User: The target is a putative pili chaperone protein from Yersinia.

Target sequence: MKLLKILLIVYFACGGYSAYASIQITATRIIFDEKSKEQVIRVNNIGDLPSLVQVWLESDRDSIDSGDVEKEDLPFVISPPVSRINAGKGKSFRVFKTEEAKVKFPRDRETLLWVNVLDIPPEVENDNAKNKLNLAFRTRLKFLYRPIGLSSDPRVAAESVSWVAKRTGKTINIKGENKSPYHISIGKFVVTDGSKKIDLTGGMILPYSNYEFDFKVTDLSNQPIKLFYSYITDLGAFVEKEIILE

Starting nanobody, numbered sequentially along the chain: QVQLVESGGALVQPGGSLRLSCAASGFEFVILSMRWYRQAPGKEREWVAGIDYIADTTSYEDSVKGRFTISRDDARNTVYLQMNSLKPEDTAVYYCAARVFPLSRPRRNSTYWGQGTQVTVSS

Here is the predicted structure of the unmutated complex.
């Protein structure tokens, strides 16, 4: 009887909710210009239950989430660092820069950090307590810190990536050069010589760096090499590009 | 680190009352839930009562409903268990457990246990 009643209660609670990942963040990335004092991360709870939400920055996207990991000393303060967000409500998490940011990061380029947003829902309690479901959901966003005085702008930088191709036998080497101080976020690549087509995973071209890959063909072709890709803007929009390489 | 300290255990007569306390201390942390367990000699540890800090809900094991009340004092990071109408079968070591999220080490939540406080109900 009690187990059946508990199962029915859990069944009802689960039946109306499919509300894992109940936290919604409207921004896809955070841009922090050095001249700004703060930036805002808006978090909305679109689920039926309150959630505890924690927000923090890290320098490494794939940091280990185990053991005794020491807190990084990054020159930003998040206020509040944690907050309860009731169902249907939202909260703004403010990110403040400390004066150490001017000396911590390179002055000639954008620095990439990662915002983490952790969503912790309430525990489900029952008489047998042993079968609790402990869920937490984590979302990561790019955080781009821009010192004062960087040349150009991010959109012009993304449009100015130079692409070249070099043939060596049946191998075509393709190289994209980013001479700008910005990170260029690239969606999926499609490369073709007219007879063969390769889909490549997207990536990111770091400031003042190159993105390079090889494309193998079966036969030598006199058709031009075409590169189709997209880049991602500060507002998260994809911009499609078609480049003809000779 | 987070530390939990229980207090308030004593010898009382049947029908008596006790108030147990569990104080959490440490540097920059958030309590997610607090729970009371008890362990009688020769028996397994059993859940008694709990309070979820996210939903602000309390829950109780059937044998203590109406007799025990869990409450919290957020200013002191302390949880109380008020035990009324005590019976000999309530004799046990009572443990406090807290699920905690340290702010200095995000992404890590842990359950911390106190050392226990003895409650004896005997005529």
């Amino acid at each position: 009887m009690k187990l059946l009643k508990i199962l029915l209660i859990v069944y009802f609670a689960c039946g109306g909710y499919s509300a894992y990942a109940s936290i919604q963040i409207t921004a896809t990335r955070i841009i922090f210009d050095e001249k700004s004092k703060e930036q805002v991360i808006r978090v909305n709870n679109i689920g039926d239950l309150p959630s505890l939400v924690q927000v923090w920055l890290e320098s490494d996207r794939d940091s280990i989430d185990s053991g005794d990991v020491e807190k990084e000393d990054l020159p930003f303060v998040i206020s509040p660092p944690v907050s309860r967000i009731n169902a249907g409500k939202g909260k703004s998490f403010r990110v403040f820069k400390t004066e150490e940011a001017k000396v911590k990061f390179p002055r000639d380029r954008e620095t990439l950090l990662w915002v983490n947003v952790l969503d912790i829902p309430p525990e489900v309690e029952n008489d047998n307590a042993k079968n609790k479901l402990n869920l937490a959901f984590r979302t990561r966003l790019k955080f781009l810190y821009r010192p004062i005085g960087l040349s150009s702008d991010p959109r012009v930088a993304a449009e100015s990536v130079s692409w070249v191709a070099k043939r060596t036998g049946k191998t075509i080497n393709i190289k994209g050069e980013n001479k700008s101080p910005y990170h260029i976020s690239i969606g999926k690549f499609v490369v073709t010589d007219g007879s063969k087509k390769i889909d490549l995973t997207g990536g990111m071209i770091l400031p003042y760096s190159n993105y390079e890959f090889d494309f193998k063909v079966t036969d030598l072709s006199n058709q031009p090499i075409k590169l189709f890709y997209s880049y991602i803007t500060d507002l998260g929009a994809f911009v499609e590009k078609e480049i003809i390489l000779e | 680190q987070v530390q939990l300290v229980e207090s308030g255990g004593a010898l009382v007569q049947p029908g008596g009352s006790l108030r147990l306390s569990c104080a959490a201390s440490g540097f920059e942390f958030v309590i997610l839930s607090m729970r009371w367990y008890r362990q009688a000699p020769g028996k397994e540890r059993e859940w008694v009562a709990g309070i979820d800090y996210i939903a602000d809900t309390t829950s109780y094991e059937d044998s203590v409903k109406g007799r025990f009340t869990i409450s919290r004092d957020d200013a002191r990071n302390t949880v109380y268990l008020q035990m009324n109408s005590l019976k000999p079968e309530d004799t046990a070591v009572y443990y406090c457990a807290a699920r905690v999220f340290p702010l200095s080490r995000p992404r890590r939540n842990s359950t911390y246990w106190g050392q226990g406080t003895q409650v004896t109900v005997s005529s």

Model: Every structure and binding outcome here is a computed prediction, not an experimental measurement.

User: What does p.Arg35Tyr + p.Asp56Ser do to the nanobody?

Model: Predicted affinity falls sharply. In the parent sequence, Arg35 in CDR1 only grazes the target's Glu123 and Lys132, and Asp56 in CDR2 just reaches the target's Arg84. The variant cannot be placed reliably, so its contacts are unknown. Each mutation removes a charge near an opposite one on the target, which may matter more than such light contacts suggest.

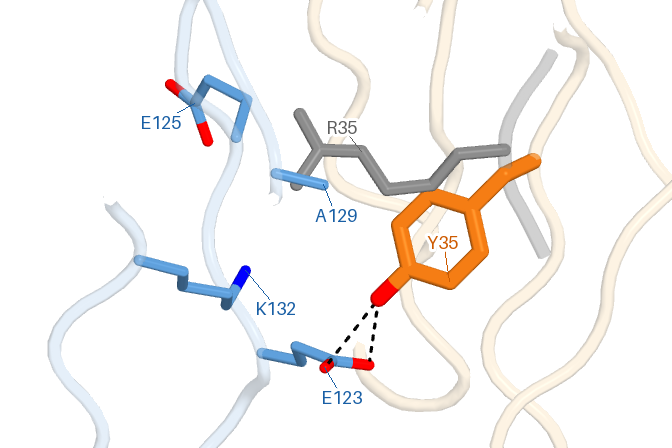
The p.Arg35Tyr site, with the old side chain in gray, the new one in orange, and target residues Glu123, Glu125, Ala129 and Lys132 in blue. Only one of the repeated predictions is pictured each time, with dashes for its possible hydrogen bonds; some don't hold up in repeat predictions, and the text doesn't count them.

User: How about p.Val30Ala + p.Arg35Phe?

Model: There is another large fall in predicted affinity. Val30 in CDR1 lightly brushes the target's Leu52 and Val82, and alanine has less reach, though no dependable structure shows the result. Both variants so far trade Arg35 for an aromatic ring, suggesting that a positive charge near the target's Glu123 is useful, but neither isolates that change.

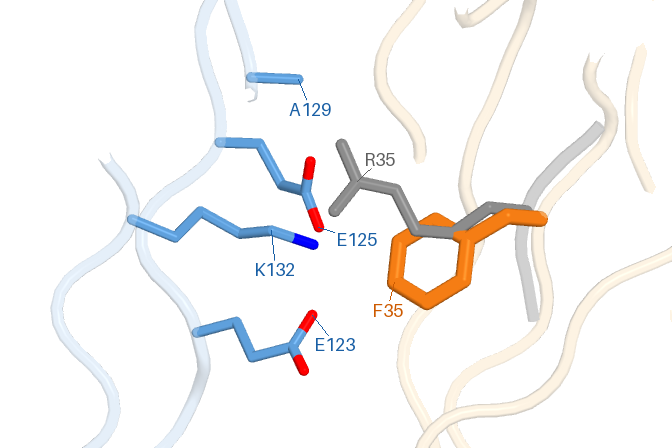
The p.Arg35Phe mutation, laid onto the parent pose, with target residues Glu123, Glu125, Ala129 and Lys132.

User: And p.Ile54Tyr alone?

Model: Predicted affinity falls. Ile54 in CDR2 nestles among the target's Pro50, Ser51, Leu52, Ile120 and Pro122, while its backbone hydrogen-bonds to the target's Arg84. With tyrosine, the binding mode is uncertain. This largely nonpolar patch probably accommodates a compact, branched side chain better than a long ring with a polar tip.

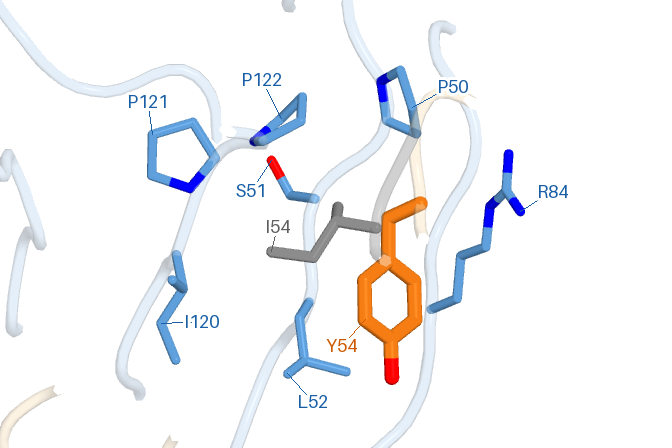
The p.Ile54Tyr site among target residues Pro50, Ser51, Leu52, Arg84, Ile120, Pro121 and Pro122.

User: What happens with p.Arg105Trp?

Model: Predicted affinity is essentially unchanged. Arg105 in CDR3 rests against the target's Val69, and tryptophan spreads further, onto its Glu58, Asp65 and Glu70 as well. The binder's framework Trp47 gains contact with the target's Asn128, while Pro106 in CDR3 leaves the target's Trp56. The gains and the loss may cancel, or a nonpolar ring may earn little against acidic residues. The parent sequence keeps Arg105.

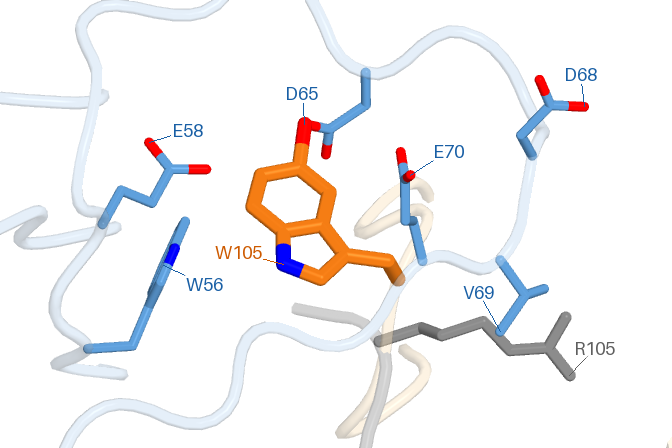
The p.Arg105Trp site with target residues Trp56, Glu58, Asp65, Asp68, Val69 and Glu70.

User: What about p.Asp52Ser + p.Arg99Tyr?

Model: Predicted affinity falls steeply. Asp52 in CDR2 lies against the target's Pro122 and hydrogen-bonds to the backbone of its Glu123, despite the nearby like charge. Arg99 in CDR3 forms a salt bridge with that same glutamate. The variant has no trustworthy pose, but tyrosine cannot supply the salt bridge and serine may be too short for the hydrogen bond. Either could outweigh any relief of charge repulsion.

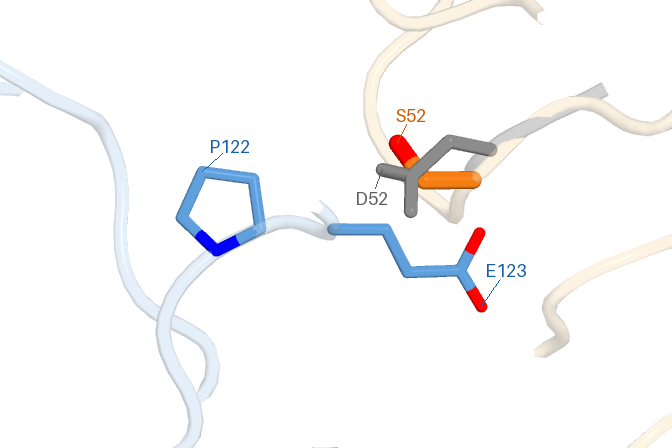
The p.Asp52Ser site beside target residues Pro122 and Glu123.

User: How does p.Ser59His + p.Phe101Leu fare?

Model: Predicted affinity rises sharply. Ser59 in CDR2 hardly reaches the target's Glu125, whereas histidine settles against it. In CDR3, Phe101 contacts the target's Gln54, Leu118 and Ile120, and leucine keeps Gln54 and Ile120. The binder's Ser33 also gains packing against the target's Glu123, and its Ala55 against the target's Pro50. The smaller leucine may let the loops seat more closely while histidine fills a gap, but their contributions cannot be separated. This variant becomes the parent sequence.

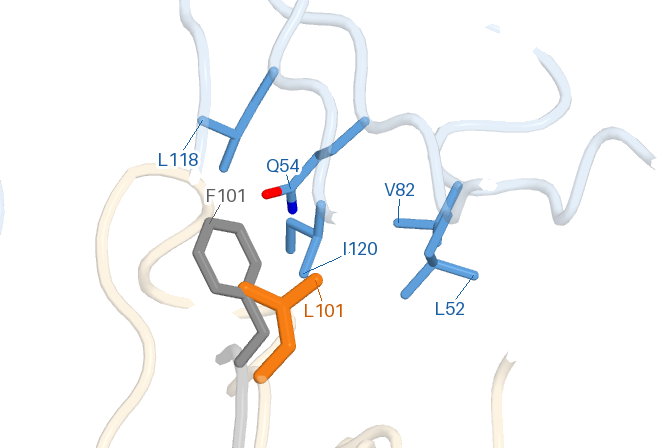
The p.Phe101Leu site with target residues Leu52, Gln54, Val82, Leu118 and Ile120.

User: From that parent, what does p.Ile54Arg + p.Arg99Trp do?

Model: It brings a large fall in predicted affinity. No reliable arrangement emerges, so the explanation is inferred from the parent. Arginine at binder position 54 would bring a charge into the nonpolar patch around the target's Leu52 and Ile120, and tryptophan at 99 would give up the salt bridge to the target's Glu123.

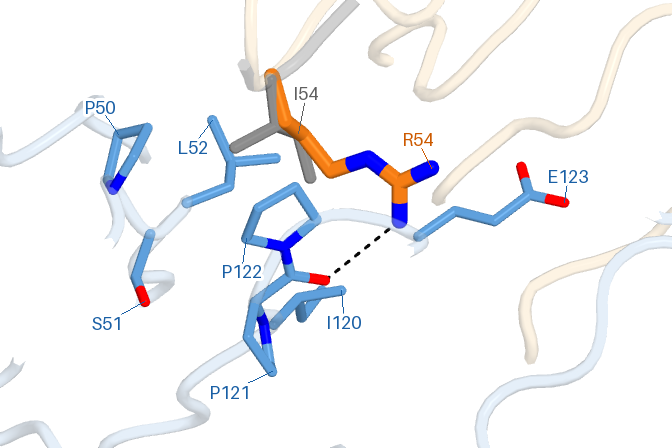
The p.Ile54Arg site with target residues Pro50, Ser51, Leu52 and Ile120 through Glu123.

User: And p.Ser33Leu + p.Leu103His?

Model: Predicted affinity falls a long way. Ser33 in CDR1 hydrogen-bonds to the target's Glu123; leucine still touches the glutamate but cannot make that bond. Leu103 in CDR3 sits against the target's Val82, while histidine only skims it and the nearby Gln54 and Pro81. The binder's Ala55 also loses the target's Pro50. Plausibly, both sites are now mismatched, with a greasy group beside a charge and a polar one beside valine.

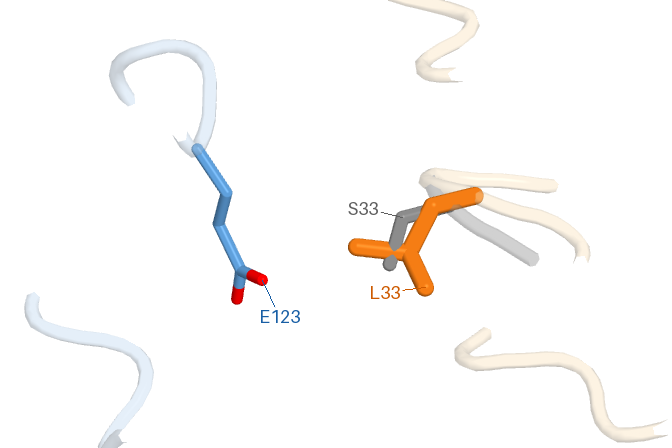
The p.Ser33Leu site next to target residue Glu123.

User: What comes of p.Leu32Thr + p.Leu101Ile?

Model: The fall in predicted affinity is severe. Leu32 in CDR1 and Leu101 in CDR3 both lean on the target's Ile120, and the variant has no well-defined placement. Threonine is shorter and more polar, and isoleucine branches closer to the backbone, so either might spoil a close hydrophobic fit.

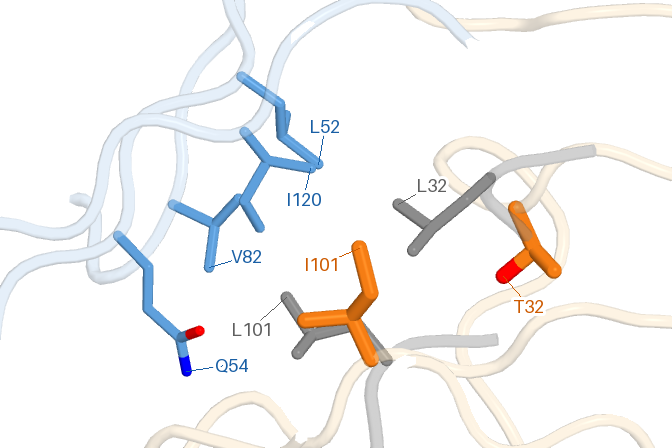
The p.Leu32Thr + p.Leu101Ile sites with target residues Leu52, Gln54, Val82 and Ile120.

User: What about p.Ser33Arg + p.Leu103Gly?

Model: Predicted affinity falls heavily. Arginine might seem a natural partner for the target's Glu123, but it is far larger than the serine bonded there, and the binder's Arg35 and Arg99 are already close to that glutamate. Glycine removes the side chain that meets the target's Val82. Crowding and lost packing are both possible, though the pose is too uncertain to confirm either.

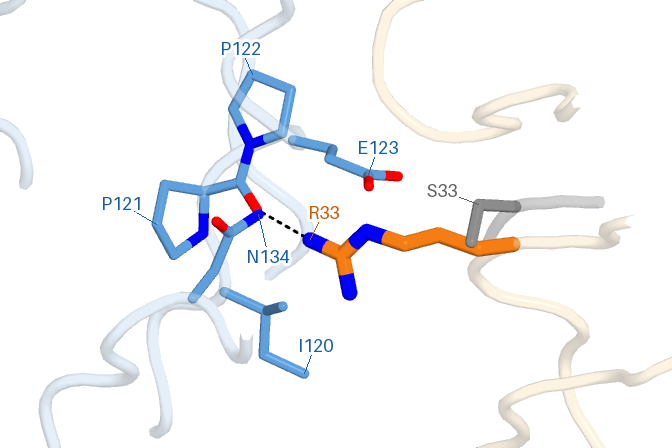
The p.Ser33Arg site with target residues Ile120, Pro121, Pro122, Glu123 and Asn134.

User: How does p.Asp52Asn + p.Pro106Gln compare?

Model: Predicted affinity falls. The binder's Asn52 keeps the hydrogen bond to the target's Glu123 backbone and adds one to Glu125, but no longer rests on Pro122. At binder position 106, proline's packing against the target's Gln54 and Trp56 gives way to a glutamine hydrogen bond with the target's Gly67 backbone.

The nanobody shifts as well. Its Ile54 gains the target's Pro121, but its Ser33, Ala55 and Leu101 lose packing against the target's Glu123, Pro50 and Gln54, respectively. The new hydrogen bonds apparently do not repay the looser fit.

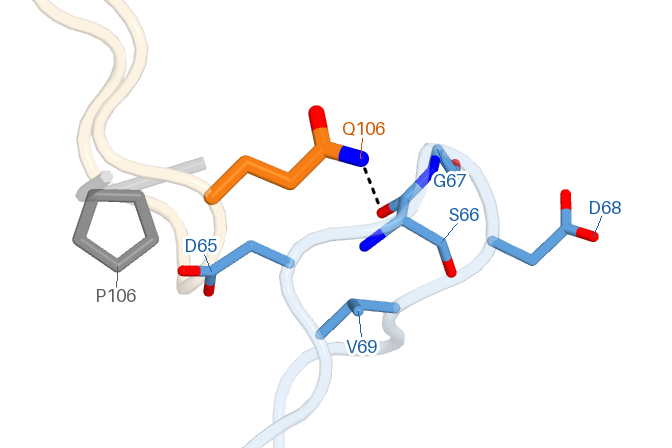
The p.Pro106Gln site, with the parent binder laid onto the variant's pose, beside target residues Asp65 through Val69.

User: What does p.Arg107Gly do?

Model: With this mutation, predicted affinity rises. Arg107 in CDR3 lies against the target's Trp56, forms a salt bridge with Glu58 and hydrogen-bonds to the Ser66 backbone, but it also sits near the target's positively charged Arg138. Glycine exchanges all this for a backbone hydrogen bond to the target's Gln54. The binder's Ser104 gains a backbone-to-backbone hydrogen bond with the target's Lys71, which the binder's Pro106 now touches too. Less repulsion, less bulk or greater backbone freedom may let the loop settle. Gly107 joins the parent sequence.

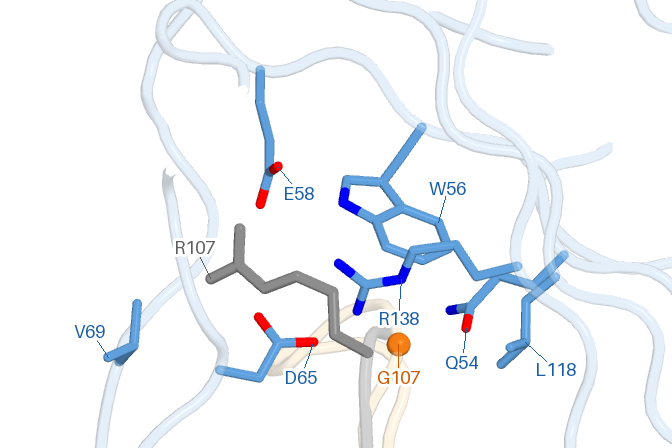
The p.Arg107Gly site with target residues Gln54, Trp56, Glu58, Asp65, Val69, Leu118 and Arg138.

User: And p.Leu103His + p.Gly107Ala?

Model: Here predicted affinity falls. The binder's Leu103 now only brushes the target's Gln54 and Val82, and histidine's contacts are similarly faint. Alanine loses glycine's backbone bond to Gln54, and the loop's contacts with the target's Lys71 disappear, although the binder's Pro102 gains a backbone bond to Gln54. The added methyl group may disturb the loop, but histidine at 103 also appears in an earlier unfavorable variant and could share the blame.

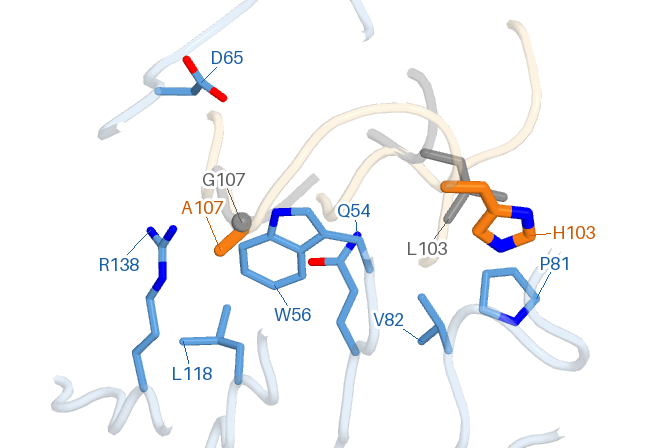
The p.Leu103His + p.Gly107Ala sites with target residues Gln54, Trp56, Asp65, Pro81, Val82, Leu118 and Arg138.

User: What happens with p.Ser33Asn + p.Pro102Ser?

Model: Predicted affinity rises. Asn33 keeps serine's hydrogen bonding and packing with the target's Glu123. In CDR3, Pro102 scarcely meets the target's Gln54, whereas Ser102 bonds to it through the backbone. The binder's Trp47 gains contact with the target's Ala129, and its Arg99 trades the Glu123 salt bridge for a hydrogen bond to the target's Leu135 backbone. Replacing proline may relax the loop while asparagine preserves the polar match, but neither mutation is tested alone. Both are carried forward.

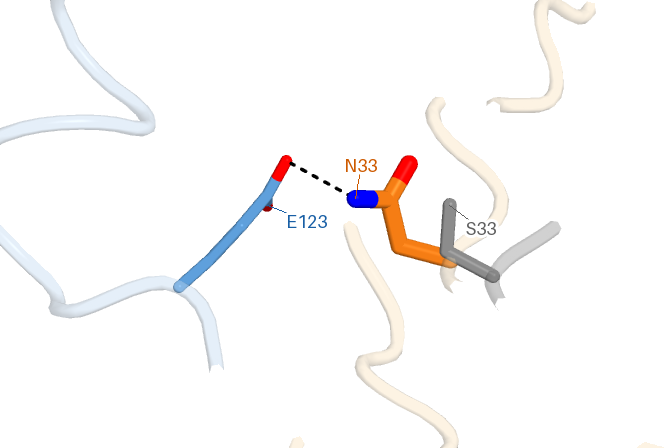
The p.Ser33Asn site next to target residue Glu123.

User: How about p.Ala55Gly + p.Leu101Arg?

Model: Predicted affinity falls drastically. Ala55 in CDR2 tucks against the target's Pro50 and Pro122, and the binder's Leu101 against the target's Gln54, Val82 and Ile120. The variant's binding mode is unresolved, but losing that methyl group and placing a charge on a mostly hydrophobic surface are both likely costs.

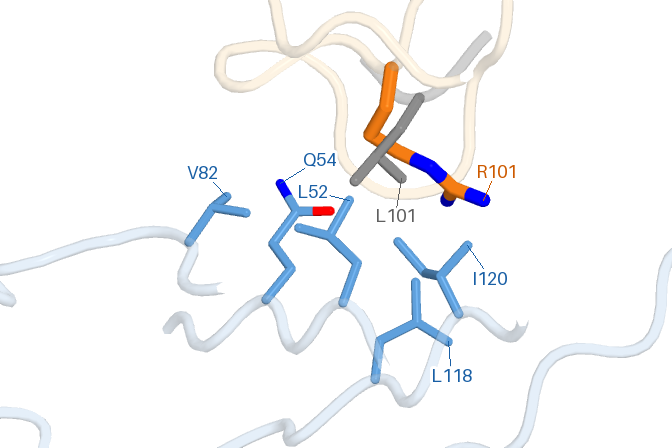
The p.Leu101Arg site with target residues Leu52, Gln54, Val82, Leu118 and Ile120.

User: Which design ranks highest overall?

Model: It is the one carrying p.Ser33Asn + p.Ser59His + p.Phe101Leu + p.Pro102Ser + p.Arg107Gly. Its predicted affinity is far above that of the starting nanobody, and its interface is modelled with confidence.

Its sequence: QVQLVESGGALVQPGGSLRLSCAASGFEFVILNMRWYRQAPGKEREWVAGIDYIADTTHYEDSVKGRFTISRDDARNTVYLQMNSLKPEDTAVYYCAARVLSLSRPGRNSTYWGQGTQVTVSS

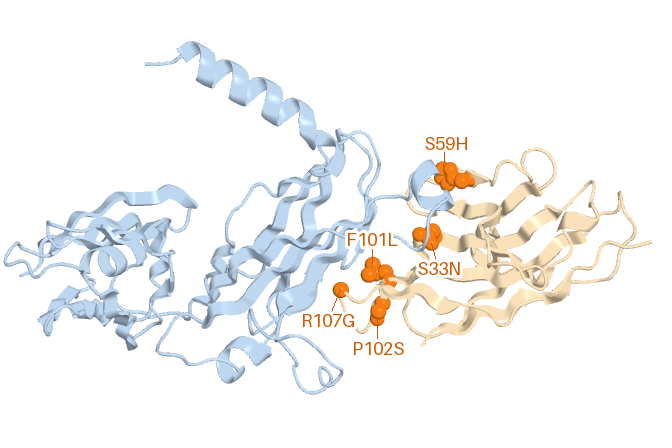
The whole final complex, with the target in pale blue, the binder in pale orange and side chains that differ from the start as orange spheres.

User: What does this target want from a binder?

Model: The predictions favor compact aliphatic side chains on the target surface formed by Pro50, Leu52, Val82, Ile120 and Pro122. The binder supplies Leu32, Ile54, Ala55, Leu101 and Leu103 there, with Pro106 against the target's Trp56.

Around the target's Glu123 and Glu125, they favor polar partners: a small hydrogen-bond donor such as Asn33, Asp52 bonded to the Glu123 backbone, His59 against Glu125, and salt bridges from Arg35 to Glu123 and from framework Lys65 to Glu125. The binder's Arg99 and Thr111 extend this polar region to the target's Asn134. In CDR3, the small Ser102 and Gly107 offer their backbones to the target's Gln54.

The predictions argue against tyrosine at binder position 54 and arginine at 107. Paired mutations suggest, less certainly, avoiding charged or polar groups on the hydrophobic surface, leucine or arginine at 33, and aromatic rings in place of Arg35 or Arg99.